The target was a DNA-binding transcriptional regulator of the ArsR family.

Target sequence: MSTDDEDDRLFKALAHRSRRRILDALKAGPRTTGMLCDLVPELDRCTVMQHLKVLEDAGVVVVERRGRERWNHLDALPIHAIHERWIGPYAAYAASMLSRLKRTSEQEAKAPRTLEQTDAAQSEGDRPNGLASRRR

Starting minibinder sequence: SLTIKENIEEAEGLLNMVNSLADIVEIKLDKGEIDAETLRQYLEYIRESAKRAIEFLEEAERLAQ

In silico complex, binder last:
């Protein structure tokens, strides 16, 4: 299996909103197929199983059998590899550009810095207060 | 900047990722489906996630003073 084939399979797996919803549900921890059906009620069981097969074949879902139950785990490693391939270099470049701008500004400024900096925009998302792990 | 609570939540998310990656490695080891190169990639991602979680906790501690 070539690397290009693996990448194609991964991108195809991510290119469906229902599969992304399943992955989002797995972010909080592993879930049985039945739990996923409950969490994504707009999909019937057959459709969830078909999506899980696509996700498993792409390597972003790993299946663990616990007795009669099938537990689905999100495997973020292939997604992290995408980040390292195409996003990581841009983040390093942006950090380098900010360092150059800071150095230039400090060399030209003679007055003390008087403005406070706002760091980050807040994420708007309802997160349940129970963000606890649901590990085995 | 993030609040104390938000820094703690970010750290918890990253530690949940560490646990998940460790579970996946164990599952793949049990199945005989992991080579040394892939194992190193999991370990590197685990280390990165743990390091980031510590950074969020240190920031939360600084804000709590």
């Amino acid at each position: 299996m070539s690397t290009d084939d693996e990448d194609d399979r991964l991108f195809k797996a991510l290119a469906h909103r229902s599969r992304r919803r399943i992955l989002d549900a797995l972010k909080a921890g592993p879930r049985t197929t039945g739990m996923l059906c409950d969490l994504v009620p707009e999909l019937d069981r057959c459709t969830v199983m078909q999506h899980l097969k696509v996700l498993e074949d792409a390597g972003v879902v790993v299946v663990e059998r616990r007795g009669r139950e099938r537990w689905n785990h999100l495997d973020a490693l292939p997604i992290h590899a995408i980040h390292e391939r195409w996003i990581g270099p841009y983040a390093a470049y942006a950090a380098s550009m900010l360092s150059r701008l800071k150095r230039t500004s400090e060399q030209e400024a003679k007055a003390p810095r008087t403005l406070e900096q706002t760091d980050a925009a807040q994420s708007e998302g309802d997160r349940p207060n129970g963000l606890a792990s649901r590990r085995r | 900047s993030l609040t104390i609570k938000e820094n703690i939540e970010e750290a918890e998310g990253l530690l949940n990722m560490v646990n998940s990656l460790a579970d996946i490695v164990e599952i793949k080891l049990d199945k005989g489906e992991i080579d040394a190169e892939t194992l190193r990639q999991y370990l590197e991602y685990i280390r990165e996630s743990a390091k980031r979680a510590i950074e969020f906790l240190e920031e939360a501690e600084r804000l709590a003073q």

None of these binders was made or assayed; all structures and effects on binding were predicted.

The first design carried Q41L, in the binder's second helix, where the glutamine rested against target L77. Incorporating this mutation was predicted to reduce affinity. The leucine still met L77, but the binder shifted on the target. The contacts did not explain the loss, and the starting sequence remained the best design so far.

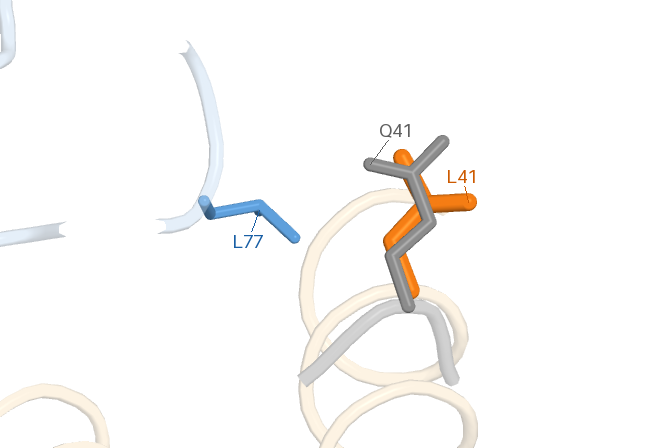
Binder mutation Q41L beside target L77, with the old side chain in gray, the new one in orange and the target in blue. The close-ups each come from a single predicted structure, whose polar contacts are dashed; a bond that most other predictions lack is treated as absent in the text.

Y42W altered the neighboring tyrosine, which hydrogen-bonded to target D75 and lay against both D75 and L77. Carrying tryptophan, the binder formed a far weaker predicted interaction than the best design so far. It could no longer be placed reliably on the target. Tryptophan lacks the tyrosine hydroxyl, and its larger ring probably fitted this site poorly.

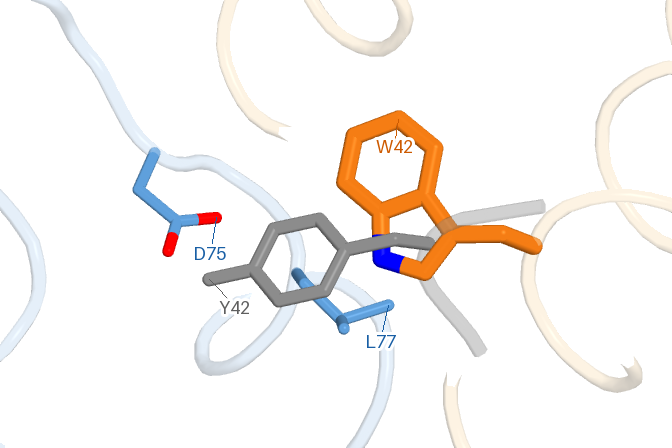
Binder mutation Y42W with target D75 and L77.

Binding was next modelled for E6D, which shortened a first-helix glutamate that had no stable contact with the target. The mutation neither helped nor hurt appreciably. Although the binder shifted, the aspartate also made no lasting contact, which probably explained the tolerance.

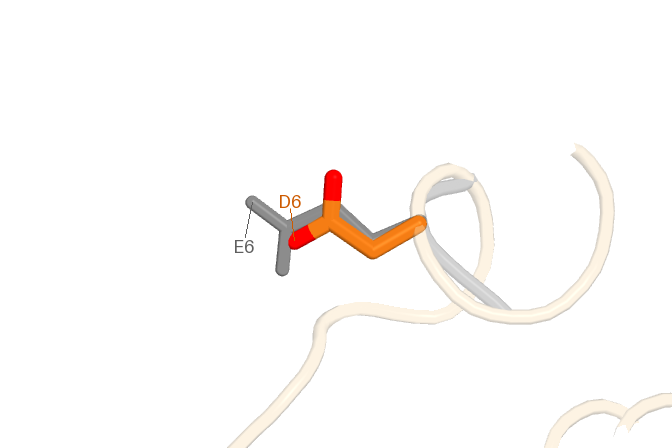
Binder mutation E6D, with the old binder laid onto the new pose and no target residue close enough to draw.

N19D placed a negative charge on the first helix, at an asparagine that did not consistently touch the target. Incorporating it left predicted affinity essentially unaltered. The pose moved, but the aspartate found no steady partner, so its charge presumably faced solvent.

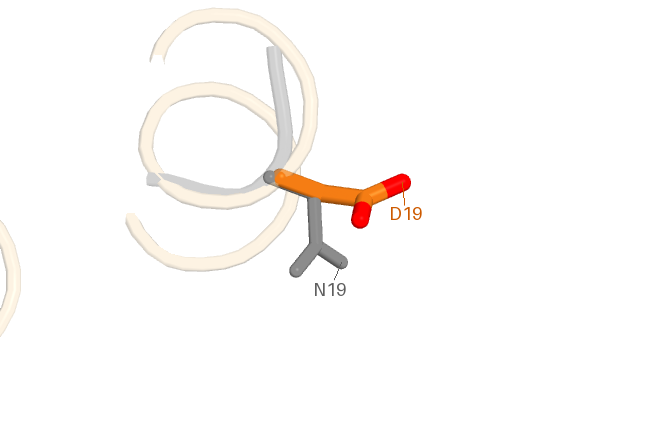
Binder mutation N19D, with the old binder superimposed on the new pose and no target residue within drawing range.

I24K replaced a first-helix isoleucine that packed against target V62, H73 and D75. With lysine there, the computed interaction was much weaker than that of the best design so far. No dependable bound arrangement emerged. Although lysine could in principle pair with D75, the cost of burying its charge probably outweighed any attraction.

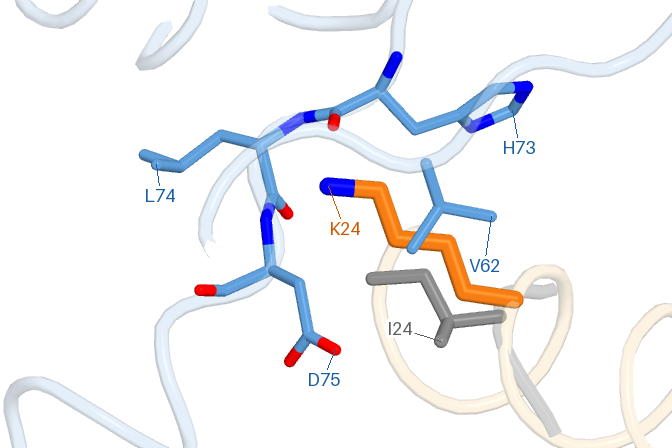
Binder mutation I24K, laid onto the earlier design's pose, with target V62, H73, L74 and D75.

Binding was evaluated for N16L, at a first-helix asparagine without a persistent target contact, and the prediction was about the same as before. The leucine grazed target K27 and A28 in a shifted pose, apparently burying too little nonpolar surface to matter. The mutation was not retained.

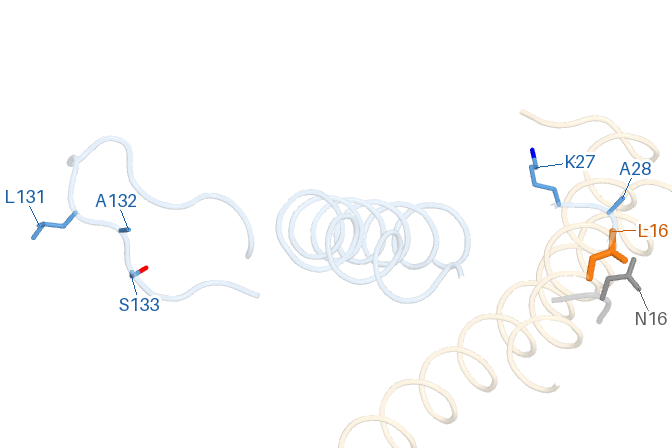
Binder mutation N16L with target K27, A28, L131, A132 and S133.

I27R changed a first-helix isoleucine that sat against V62, E64 and H73 on the target's strands. Introducing arginine was predicted to reduce affinity sharply. The binder's placement became uncertain, so no new contacts could be assigned. Despite the acidic E64 nearby, this patch seemed to need compact nonpolar packing more than a complementary charge.

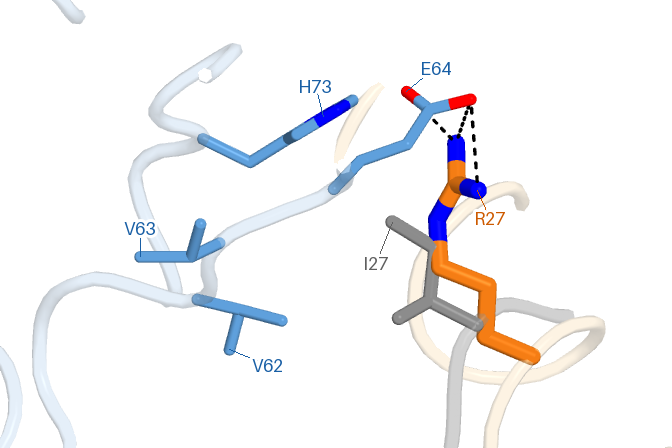
Binder mutation I27R with target V62, V63, E64 and H73.

D23N neutralized a first-helix aspartate that only brushed target H73. Carrying asparagine, the binder roughly matched the best design so far in predicted binding, and the mutation was not kept. The pose shifted and the faint contact disappeared, suggesting that neither it nor the charge had contributed much.

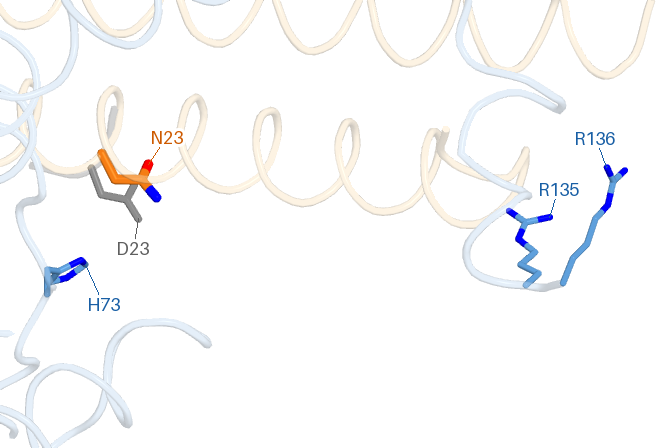
Binder mutation D23N with target H73, R135 and R136.

K31R was evaluated near the end of the first helix, where the lysine hydrogen-bonded to the backbone of target V63. It helped predicted binding, and this variant became the best design so far. Arginine kept the backbone bond, while the binder shifted and its D23 settled against target H73. The guanidinium group, with its longer reach and several hydrogen-bond donors, may have held the strand in a geometry that allowed closer packing elsewhere.

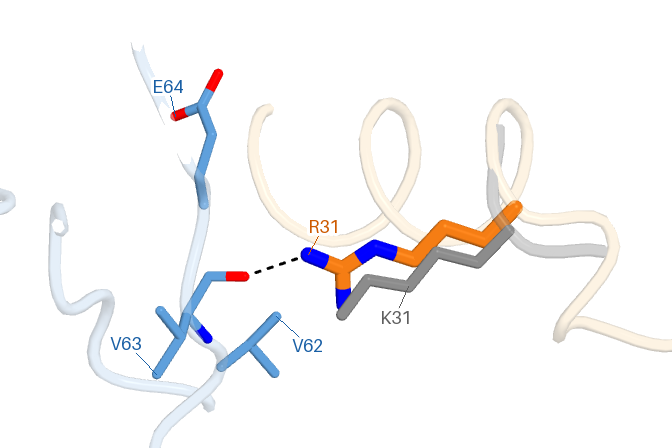
Binder mutation K31R with target V62, V63 and E64.

On the K31R background, I27Q replaced the isoleucine covering target V62, E64 and H73. Incorporating glutamine greatly reduced predicted affinity and left no reliable model of the complex. Because a neutral polar residue had now fared as arginine did, the likely common cause was the loss of branched, hydrophobic packing rather than charge alone.

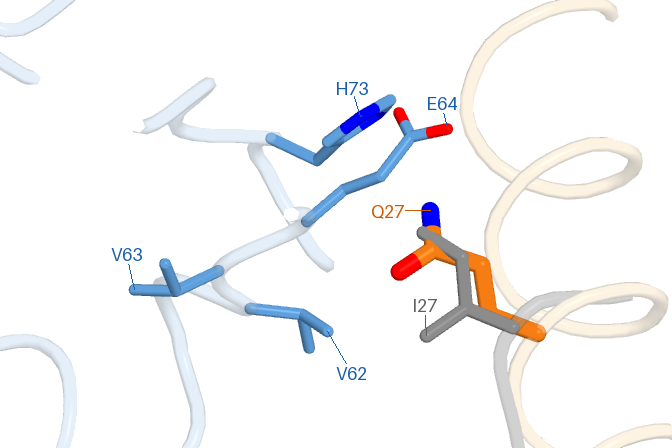
Binder mutation I27Q with target V62, V63, E64 and H73.

I24E put an acid in place of the isoleucine that contacted target V62, H73 and D75. The resulting binder formed a far weaker modelled interaction than the best design so far. It adopted a different pose, in which the glutamate had no stable contact. Repulsion from D75 may have contributed, but the earlier lysine result suggested that this site rejected charge of either sign.

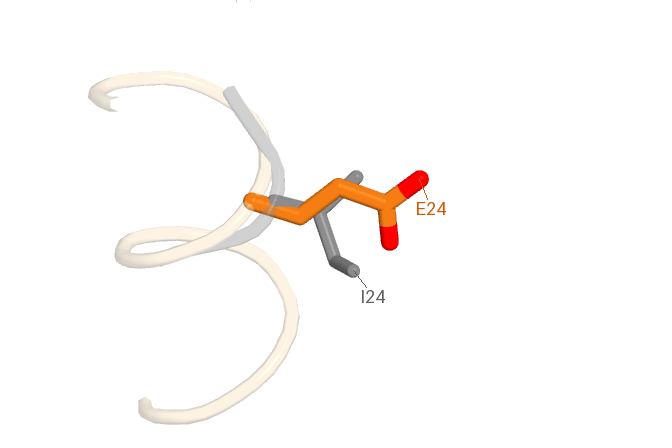
Binder mutation I24E, with the old binder laid onto the new pose and no target residue near enough to show.

Binding was then evaluated for Y42R, which removed the ring lying on target D75 and L77, along with its hydrogen bond to D75. The mutation severely hurt predicted binding. Arginine formed a salt bridge with D75 and still touched L77, but binder K28 lost its own salt bridge to D75. Binder Q41 and Y45 also lost their packing on target L77 and A76, respectively. The arginine probably competed with K28 and unsettled the surrounding side chains, so that a new ion pair came at the expense of an existing network.

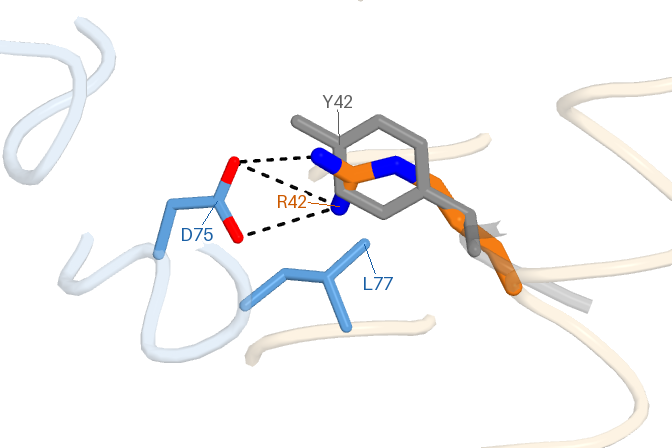
Binder mutation Y42R with target D75 and L77.

L21I exchanged a first-helix leucine, in light contact with target D75, A76 and L77, for its isomer. Incorporating it was predicted to lower affinity. The isoleucine maintained none of those contacts. Moving the branch closer to the backbone may have withdrawn the side chain from the target or disturbed packing between the binder's helices.

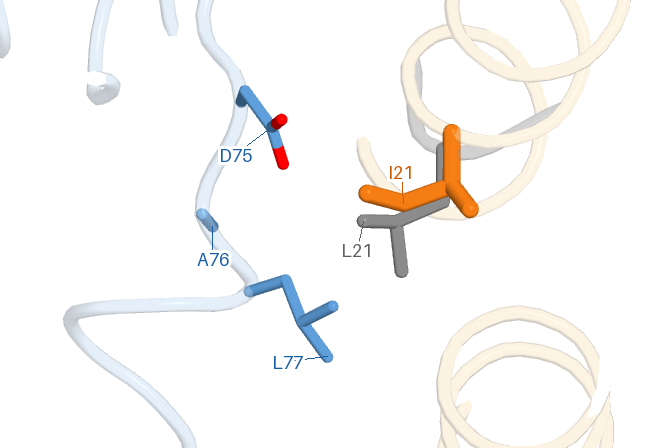
Binder mutation L21I with target D75, A76 and L77.

R62Y lay near the end of the binder's second helix, where the arginine had no regular partner on the target. With tyrosine, the predicted interaction was comparable to that of the best design so far. The ring likewise made no stable contact, consistent with a position outside the interface, and arginine was retained.

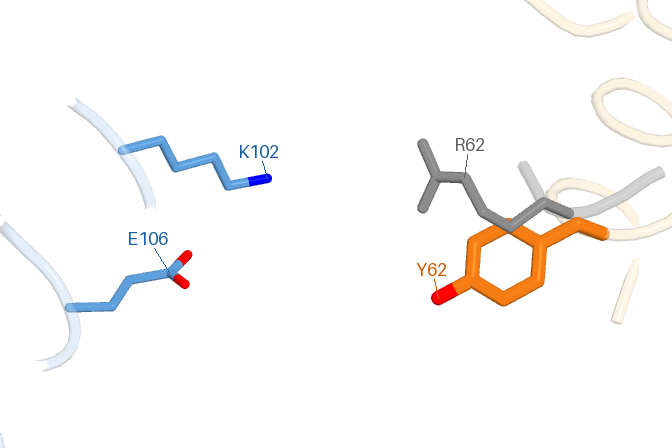
Binder mutation R62Y with target K102 and E106.

Binding was computed for R31S, which replaced the arginine hydrogen-bonded to the backbone of target V63. The mutation hurt predicted binding. Serine did not engage the target; although its hydroxyl can donate a hydrogen bond, the side chain was presumably too short to reach the strand.

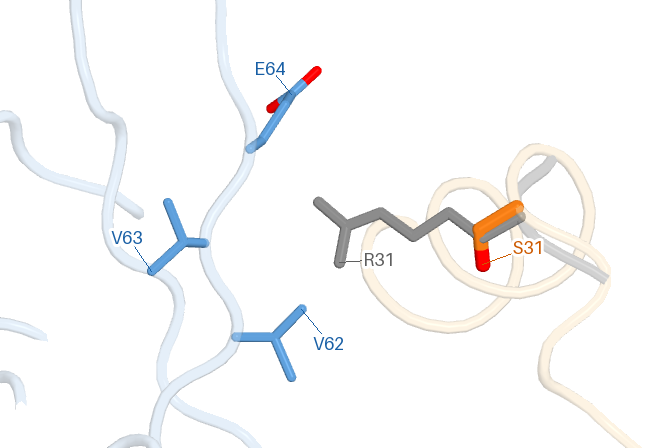
Binder mutation R31S with target V62, V63 and E64.

M17R substituted a first-helix methionine that leaned on target A76. Incorporating arginine was predicted to boost affinity, and the mutation joined K31R in the best design so far. The new side chain had no steady partner on the target, so the contacts did not account for the gain. A charged residue may simply have suited a partly exposed position better than methionine.

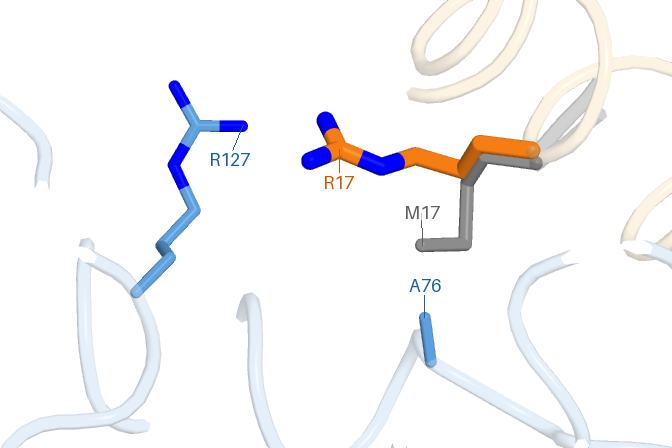
Binder mutation M17R with target A76 and R127.

In that double mutant, I24V trimmed one carbon from the isoleucine packed against target V62, H73 and D75. Carrying valine, the binder formed a stronger predicted interaction than the best design so far, and the mutation was carried forward. Valine kept the contacts with V62 and D75 but gave up H73. Unlike lysine and glutamate, it preserved a branched, nonpolar surface, and its smaller size perhaps let the helix sit more comfortably.

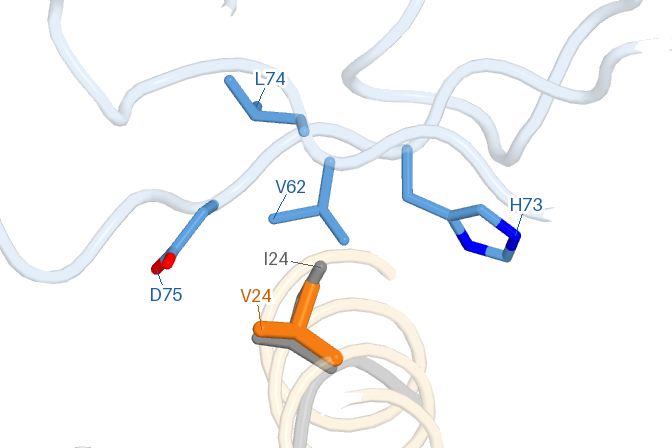
Binder mutation I24V with target V62, H73, L74 and D75.

R31L was evaluated next, exchanging the arginine that bonded to the backbone of target V63 for a hydrophobic residue. It hurt predicted binding greatly. Leucine, whose side chain cannot form hydrogen bonds, made no lasting target contact. Together with the lysine and serine variants, this suggested that the position needed both length and a donor at the tip.

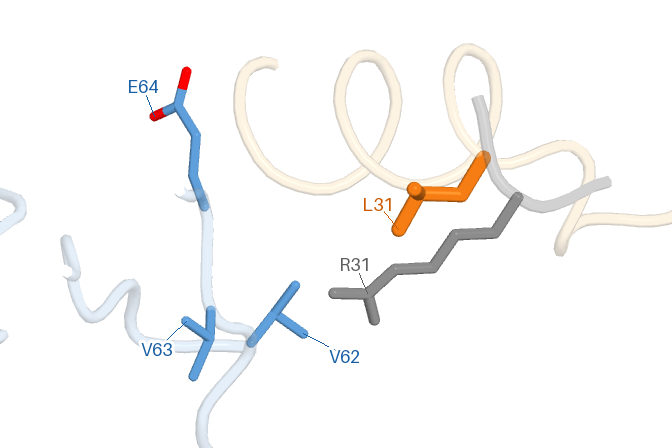
Binder mutation R31L with target V62, V63 and E64.

E48Q removed a negative charge from the second helix, where the glutamate lay close to the similarly charged target E84. Incorporating it did not appreciably alter predicted affinity, and it was not adopted. Glutamine eliminated the like-charge pairing and just skimmed target H80. The repulsion had probably been mild, perhaps because solvent screened it.

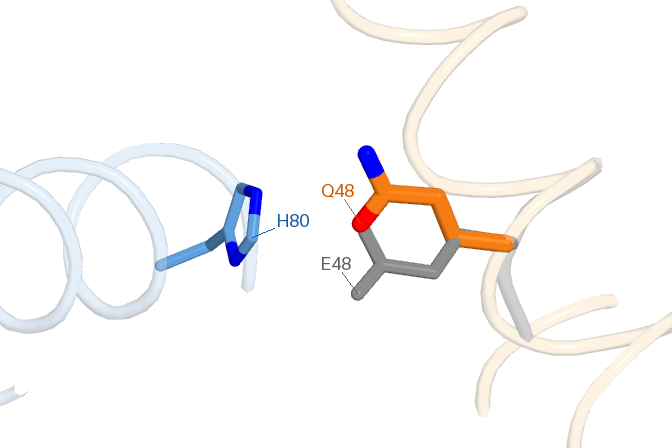
Binder mutation E48Q with target H80, the old binder being laid onto the new pose.

The best design overall combined M17R, I24V and K31R, and its predicted binding was far better than that of the starting sequence.

Final minibinder sequence: SLTIKENIEEAEGLLNRVNSLADVVEIKLDRGEIDAETLRQYLEYIRESAKRAIEFLEEAERLAQ

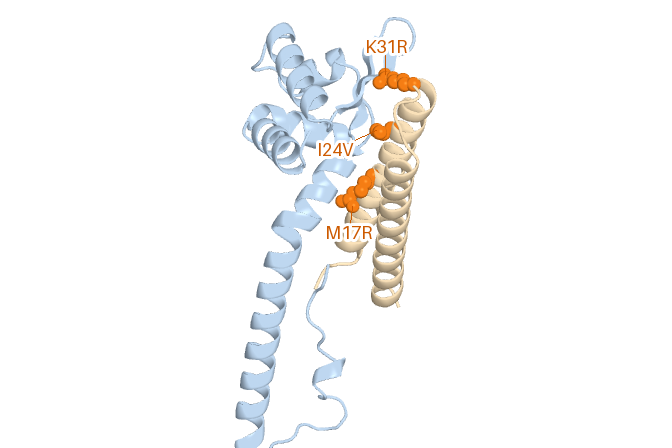
The whole final complex, with the target in pale blue, the binder in pale orange and the side chains changed by M17R, I24V and K31R as orange spheres.

The predictions favored a binder whose first helix presented compact, branched hydrophobic residues to the target: valine at position 24 against V62 and D75, and isoleucine at 27 against V62, E64 and H73. Polar contacts surrounded this patch. Binder S20 hydrogen-bonded to the backbone of target L74, binder K28 paired with target D75, and a long donor at 31, preferably arginine, reached the backbone of target V63. Binder N16 and D23 touched target A28 and H73, respectively, although both positions had tolerated a mutation earlier. On the second helix, tyrosine was favored at 42, where it combined a hydrogen bond to target D75 with packing on D75 and L77. It was flanked by binder Q41 on target L77 and binder Y45 on target A76, L77 and H80. Binder S20, K28 and Y45 were never varied, so their importance was inferred from contacts alone.

Arginine was also preferred over methionine at binder position 17, leucine over isoleucine at 21, and glutamine over leucine at 41. The predictions disfavored charged residues at 24, polar or charged residues at 27, short or nonpolar residues at 31, and tryptophan or arginine at 42, even when the replacement offered a new salt bridge.